Scientist: The target is an HPt domain-containing protein from Saccharospirillum, possibly just one domain of it. The binder is a nanobody, numbered sequentially along its chain.

Target: MTADQPDQHLDDAALTDLRDLLEDDFSDLIETFLGDARERYTELVALNQHPEPDAQTVRGTAHSFKGSCLNVGVTRLAQLCRRLEEMANADQLDSVDSLLADIGTELTEVERLLRSQYL

Starting nanobody: QVQLVESGGGLVQAGGSLRLSCAASGSDISSSPMGWYRQAPGKQRELVAVILSSGTTLYADSVEGRSTISSDNAKNTVYLQLSSLKPEDTAVYYCNALMWDEDTPGGIVSYWGQGTQVTVSS

Modelled complex:
Amino acid sequence: MTADQPDQHLDDAALTDLRDLLEDDFSDLIETFLGDARERYTELVALNQHPEPDAQTVRGTAHSFKGSCLNVGVTRLAQLCRRLEEMANADQLDSVDSLLADIGTELTEVERLLRSQYL
Amino acid sequence: QVQLVESGGGLVQAGGSLRLSCAASGSDISSSPMGWYRQAPGKQRELVAVILSSGTTLYADSVEGRSTISSDNAKNTVYLQLSSLKPEDTAVYYCNALMWDEDTPGGIVSYWGQGTQVTVSS
Repeated sequence: MTADQPDQHLDDAALTDLRDLLEDDFSDLIETFLGDARERYTELVALNQHPEPDAQTVRGTAHSFKGSCLNVGVTRLAQLCRRLEEMANADQLDSVDSLLADIGTELTEVERLLRSQYL
Repeated sequence: QVQLVESGGGLVQAGGSLRLSCAASGSDISSSPMGWYRQAPGKQRELVAVILSSGTTLYADSVEGRSTISSDNAKNTVYLQLSSLKPEDTAVYYCNALMWDEDTPGGIVSYWGQGTQVTVSS
């Protein structure tokens, strides 16, 4: 089994490297990430409320969300987004409710951790 | 406190048009999905249209080609233009917003307006 759900929420080494590289701009990067993540998540929830969710749009949103997470080292959330992207690719959207709930829960925890440890 | 207030409903002749408005207060709608739902007597509430913060729009099959959802972020208002109205479009129309709230488990709070009645006469 691959490590699809890493034990850690954040890659602290990657975040520390970004903070050292970006200096004064680091907090803006993190706040931009959190704002974008909240928007992507609310969009996924809205898409899933449609009686026939558009798999291509869900896939694209999940793909973008995954990419944003990887860029800042938000690893567990990135893995959840990858699973959603894979399910959308396989047209298995009838079973995504629990995964979307997991994504929301993880985003809440990621925001708490980033604010307490890096902001 | 977030409040959504619908307006623009009324009695209209079959084949006619209406523009519904949803004025939001207490929060900025530009980063939130906004939607219109409707409920006819004795029926479940059903999706009509959603506009995502990205600008992407989604429509129920029953109104595709006959409706347009749009937003005016400067006025904090979402619109639903309905055309070629049919008697089966008769319903109470509700505005909905999905917003992130960090204090809510799962992060999503759903807000609803009071509704505006649309009645389409044959």

Where is the site?

Colleague: Mainly on the target's helical stretch from R38 to L47, the loop after it, and a neighbouring helix bearing L107 and T108. All structures and binding outcomes here come from computer modelling, not measurement.

Scientist: The first round makes L58V and I108V in the nanobody. L58, in CDR2, rests on target L47, and I108, in CDR3, on target Y41, T42 and V45. What happens?

Colleague: The pair is predicted to bind better and becomes the running best. V58 lies against target D54 and T57, V108 keeps the same partners, and binder N96 and L98 pick up target Q49. Smaller side chains may let the surfaces settle together.

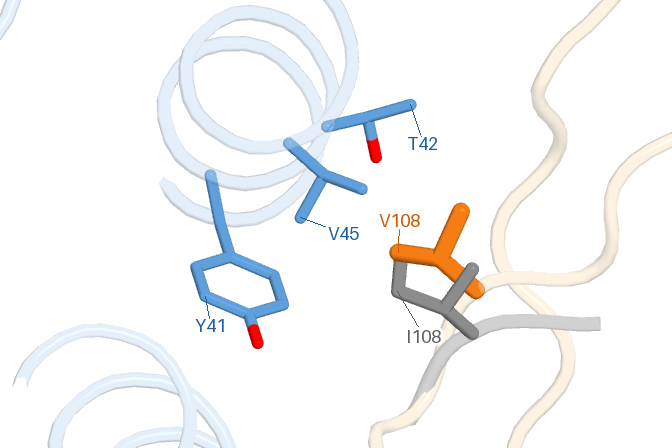
I108V beside target Y41, T42 and V45, with the old side chain gray, the new one orange and target residues blue. Each close-up shows one of several predicted models, with close polar atoms joined by dashes; some don't hold up in repeat predictions, and the text doesn't count them.

Scientist: What about M99K and W100Y in CDR3? M99 grazes target T42, while W100 leans on target R38, Y41 and L107.

Colleague: They are predicted to be advantageous, and both carry forward. Each keeps its partners, so contacts don't explain the gain. Tyrosine's smaller ring may fit better, but lysine could also contribute.

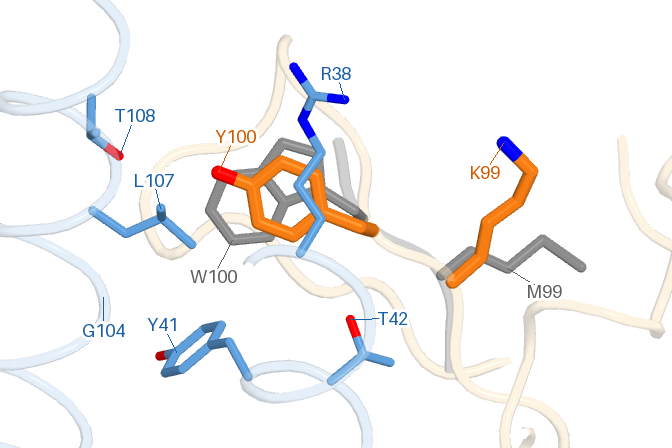
W100Y and M99K with target R38, Y41, T42 and L107.

Scientist: Next come L52E and L98V. L52, in CDR2, covers target E43 and L47; L98, in CDR3, covers target V45, A46 and Q49.

Colleague: That variant is predicted to bind far worse, with no reliable placement on the target. Glutamate probably clashes in charge with target E43, and valine may fall short of leucine's reach.

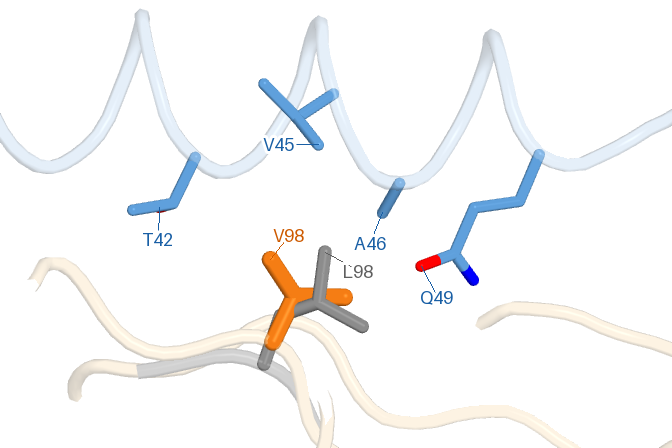
L98V near target V45, A46 and Q49.

Scientist: And V58K, G106A and S110D? V58 meets target D54 and T57. In CDR3, G106 brushes target Y41 and S110 brushes target Q49.

Colleague: Together they are predicted to be highly damaging. K58 forms a salt bridge with target D54, and A106's backbone bonds to target Y41, but D110 has no lasting contact. Binder Y37 and N96 lose their hydrogen bonds to target Q49, which may outweigh the additions.

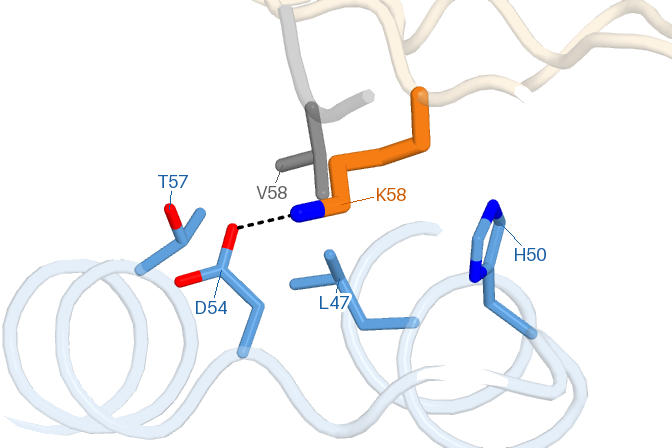
V58K among target L47, H50, D54 and T57.

Scientist: How about Y100W with E102W in CDR3? Y100 sits against target R38, Y41 and L107, and E102 lies near the like-charged target E111.

Colleague: Binding is predicted to be much worse. W100 keeps those partners and W102 touches target R38 and E111, yet binder S54 and N96 lose hydrogen bonds. Two bulky rings may unsettle the wider interface.

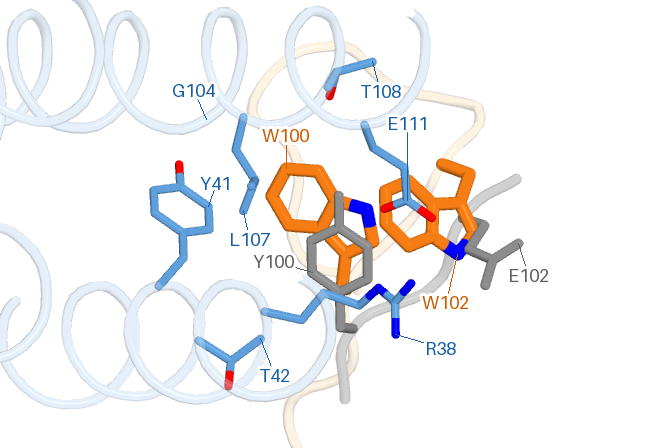
Y100W and E102W with target R38, Y41, L107 and E111.

Scientist: Now S53A and G106A. S53, in CDR2, hydrogen-bonds to target E43 through side chain and backbone; G106 skims target Y41.

Colleague: The pair is predicted to be very damaging. A53 keeps only the backbone bond and A106 bonds to target Y41, while binder N96 and L98 release target Q49. That loss also accompanies the earlier G106A variant, hinting that glycine's flexibility matters.

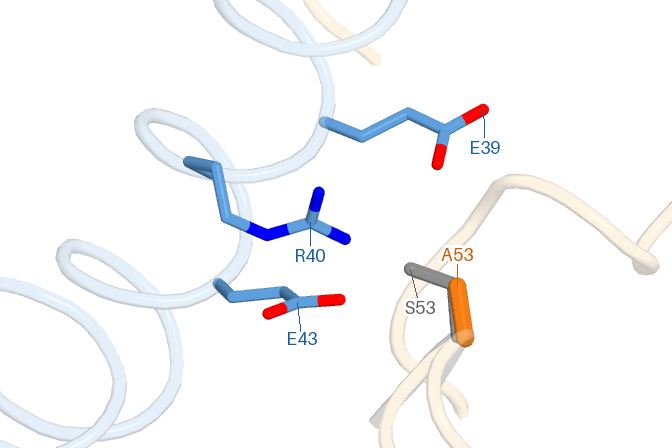
S53A near target E39, R40 and E43.

Scientist: What of L52T, S53D and Y100R? L52 and S53 both engage target E43, and Y100 touches target R38, Y41 and L107.

Colleague: This design is predicted to bind far worse, and its position is uncertain. Aspartate near target E43 and arginine near target R38 would both face like charges, a plausible cause.

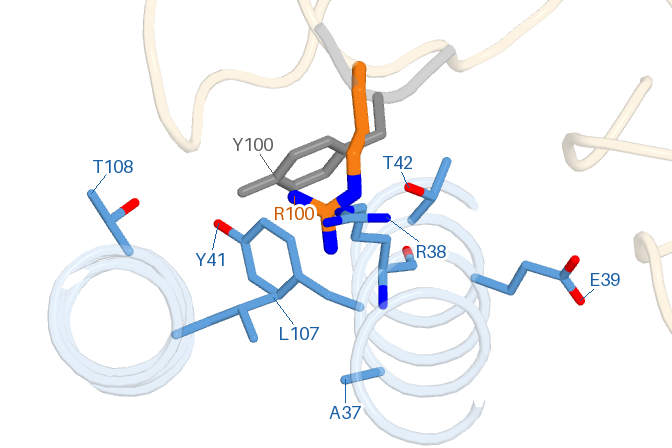
Y100R, laid onto the earlier design's pose, near target R38, Y41 and L107.

Scientist: And S31T alone? S31, in CDR1, rests against target E39.

Colleague: It is predicted to be tolerated, with little change, and isn't kept. T31 only grazes target E39, suggesting that this contact matters little.

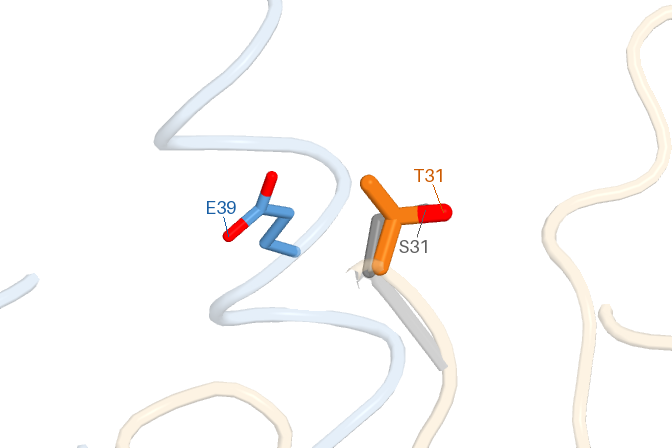
S31T beside target E39.

Scientist: What does V58A do, given that V58 touches target D54 and T57?

Colleague: On its own it is predicted to be severely damaging, leaving no dependable binding arrangement. Alanine is probably too small to fill the space that valine occupies.

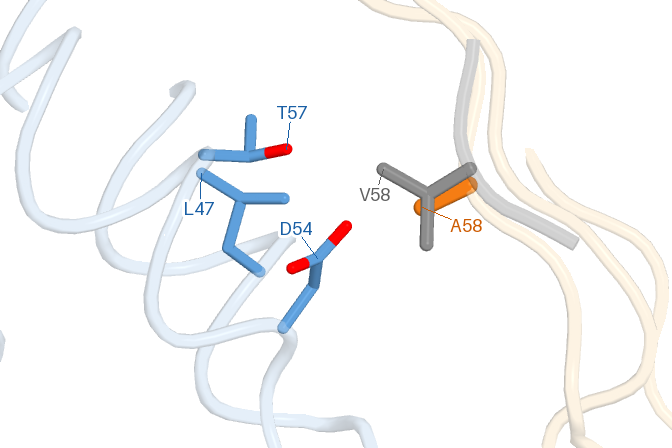
V58A near target L47, D54 and T57.

Scientist: Then G107A, in CDR3, where glycine has no consistent target contact?

Colleague: The variant is predicted to bind about as well, so the running best stands. Alanine makes no regular contact either; there seems to be room for its methyl group.

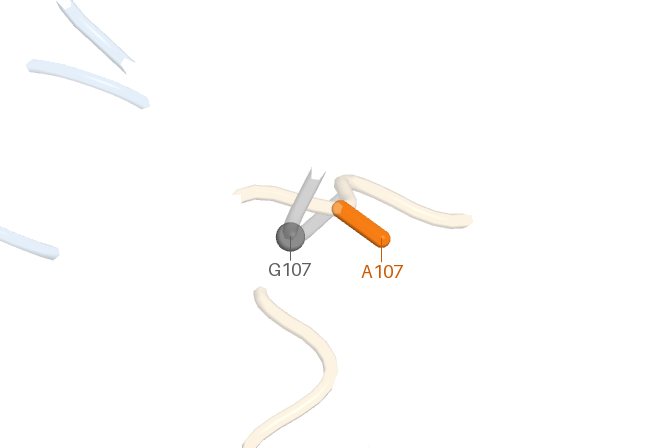
G107A, with no target residue close enough to draw.

Scientist: Now G107A comes with S32L in CDR1 and T56E in CDR2. Neither G107 nor S32 holds on to the target, and T56 just reaches target T57.

Colleague: The trio is predicted to bind better and becomes the running best. E56 rests more fully on target T57, while L32 and A107 still lack stable contacts and binder S54 loses its bond to target E43. Since G107A alone is neutral, the longer glutamate or an indirect effect of leucine may be responsible.

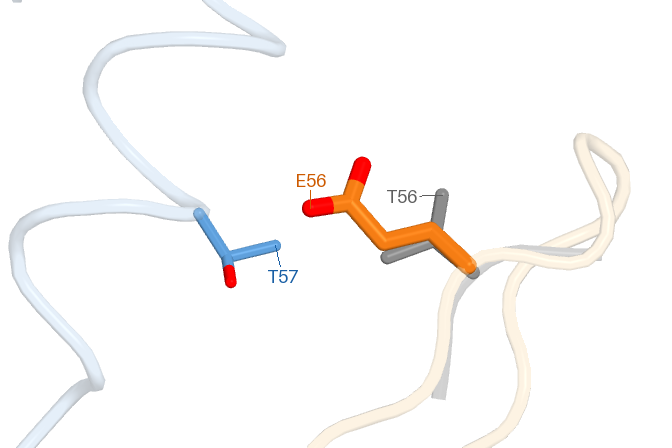
T56E beside target T57.

Scientist: What about P33G and G106L? P33, in CDR1, lies on target T42, E43 and A46, and G106's backbone now bonds to target T108.

Colleague: They are predicted to be damaging. The nanobody shifts: G33 scarcely reaches target T42, L106 meets target Y41 and A101, and binder L52, S53 and E56 lose contacts. Removing proline's ring or crowding the CDR3 loop could each displace it.

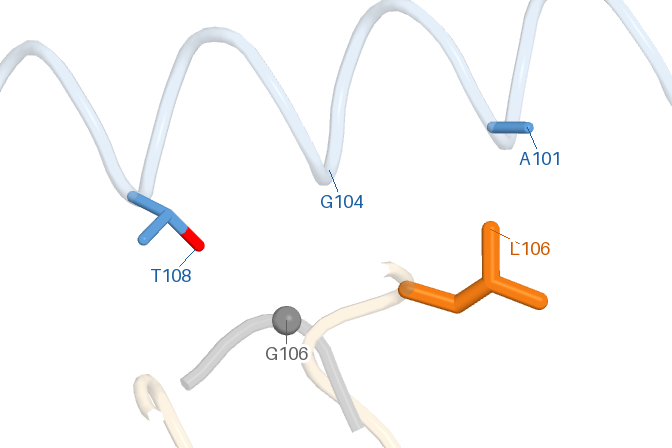
G106L near target A101, G104 and T108.

Scientist: Next are P33I, S53R and L98I. P33 touches target T42, E43 and A46, S53 bonds to target E43, and L98 covers target V45, A46 and Q49.

Colleague: Much worse binding is predicted. I33 keeps its partners and R53 makes a salt bridge with target E39, but I98 trades target V45 for T42. Binder L52, E56 and Y100 each lose a contact, so the new shapes may disturb the overall fit.

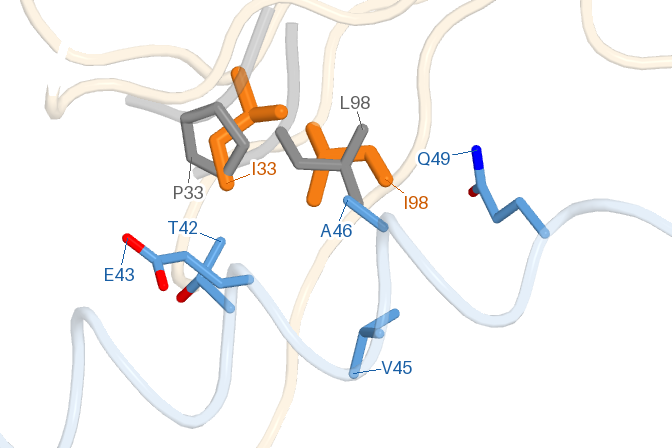
L98I and P33I with target T42, E43, V45, A46 and Q49.

Scientist: And S53I by itself, replacing the serine that hydrogen-bonds to target E43?

Colleague: It is predicted to be advantageous and joins the running best. I53 lies against target E39 and E43 and bonds to E43 through its backbone, as binder S54 does again. Glutamates have nonpolar stems, and covering them apparently repays the lost hydroxyl bond, which little alanine could hardly do.

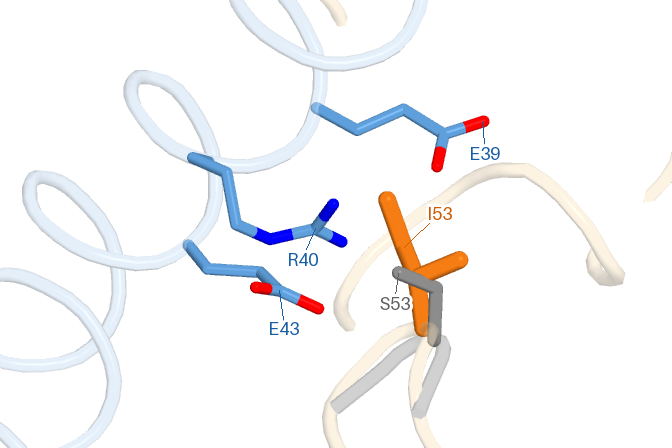
S53I near target E39, R40 and E43.

Scientist: How do L52M and N96T fare? L52 contacts target E43 and L47; N96, in CDR3, hydrogen-bonds to target Q49.

Colleague: They are predicted to bind far worse. M52 retains leucine's partners, but T96 loses hold of the target and binder Y37 also releases target Q49. Threonine's shorter reach is the likelier cause, though methionine isn't cleared.

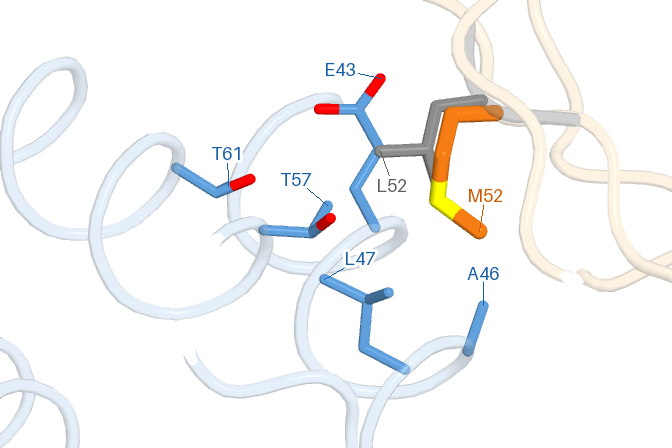
L52M with target E43, A46, L47 and T57.

Scientist: And L52G with L98I? Those leucines cover target E43 and L47, and target V45, A46 and Q49, respectively.

Colleague: The combination is predicted to be heavily damaging, with no trustworthy model of the complex. Glycine presumably leaves a gap, and isoleucine branches closer to the backbone than leucine does.

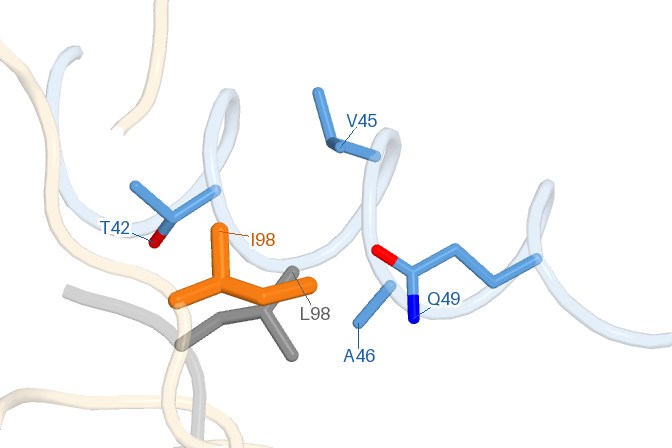
L98I near target T42, V45, A46 and Q49.

Scientist: What about the reversions I53S and A107G? I53 rests on target E39 and E43, while A107 has no regular partner.

Colleague: The result is predicted to bind worse. S53 regains its side-chain bond to target E43 but gives up isoleucine's packing, and G107 remains without a partner. Given the earlier single mutations, position 53 probably explains the decline.

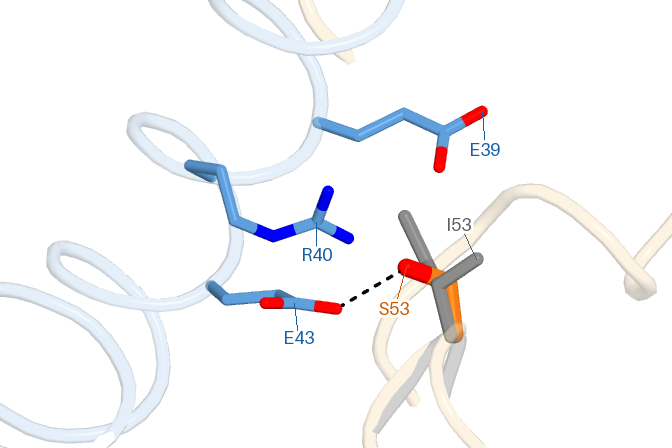
I53S near target E39, R40 and E43.

Scientist: So which design is best overall?

Colleague: The one from the S53I round, predicted to bind far better than the start, with a confidently modelled interface. It carries S32L, S53I, T56E, L58V, M99K, W100Y, G107A and I108V.

Final nanobody: QVQLVESGGGLVQAGGSLRLSCAASGSDISSLPMGWYRQAPGKQRELVAVILISGETVYADSVEGRSTISSDNAKNTVYLQLSSLKPEDTAVYYCNALKYDEDTPGAVVSYWGQGTQVTVSS

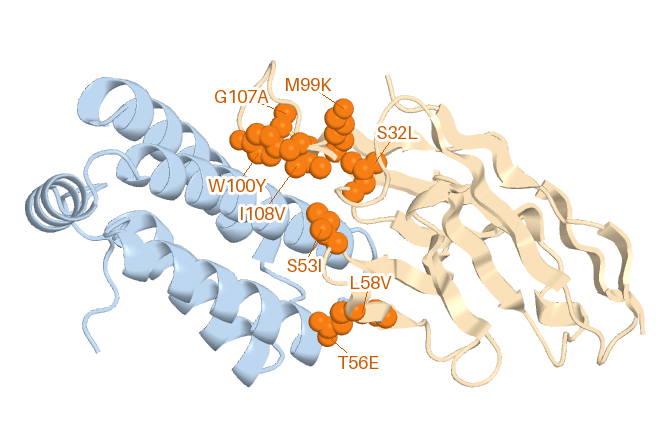
The whole final complex, with the target pale blue, the binder pale orange and side chains that differ from the start as orange spheres.

Scientist: What does this target want from a binder?

Colleague: The predictions favor closely fitted nonpolar side chains, even beside acidic residues. The clearest evidence is for isoleucine at binder position 53, over target E39 and E43, and valine rather than alanine at 58, against target D54 and T57.

They also favor binder P33, L52, L98 and V108 along the target helix, Y100 against target R38, Y41 and L107, and a flexible G106. Target Q49 appears to want hydrogen-bonding partners, supplied by binder Y37, N96 and S110. These preferences are less certain, because none is tested alone.

They argue against shrinking the binder's leucines at 52 and 98, placing acids near target E43, and adding a salt bridge at the expense of existing contacts.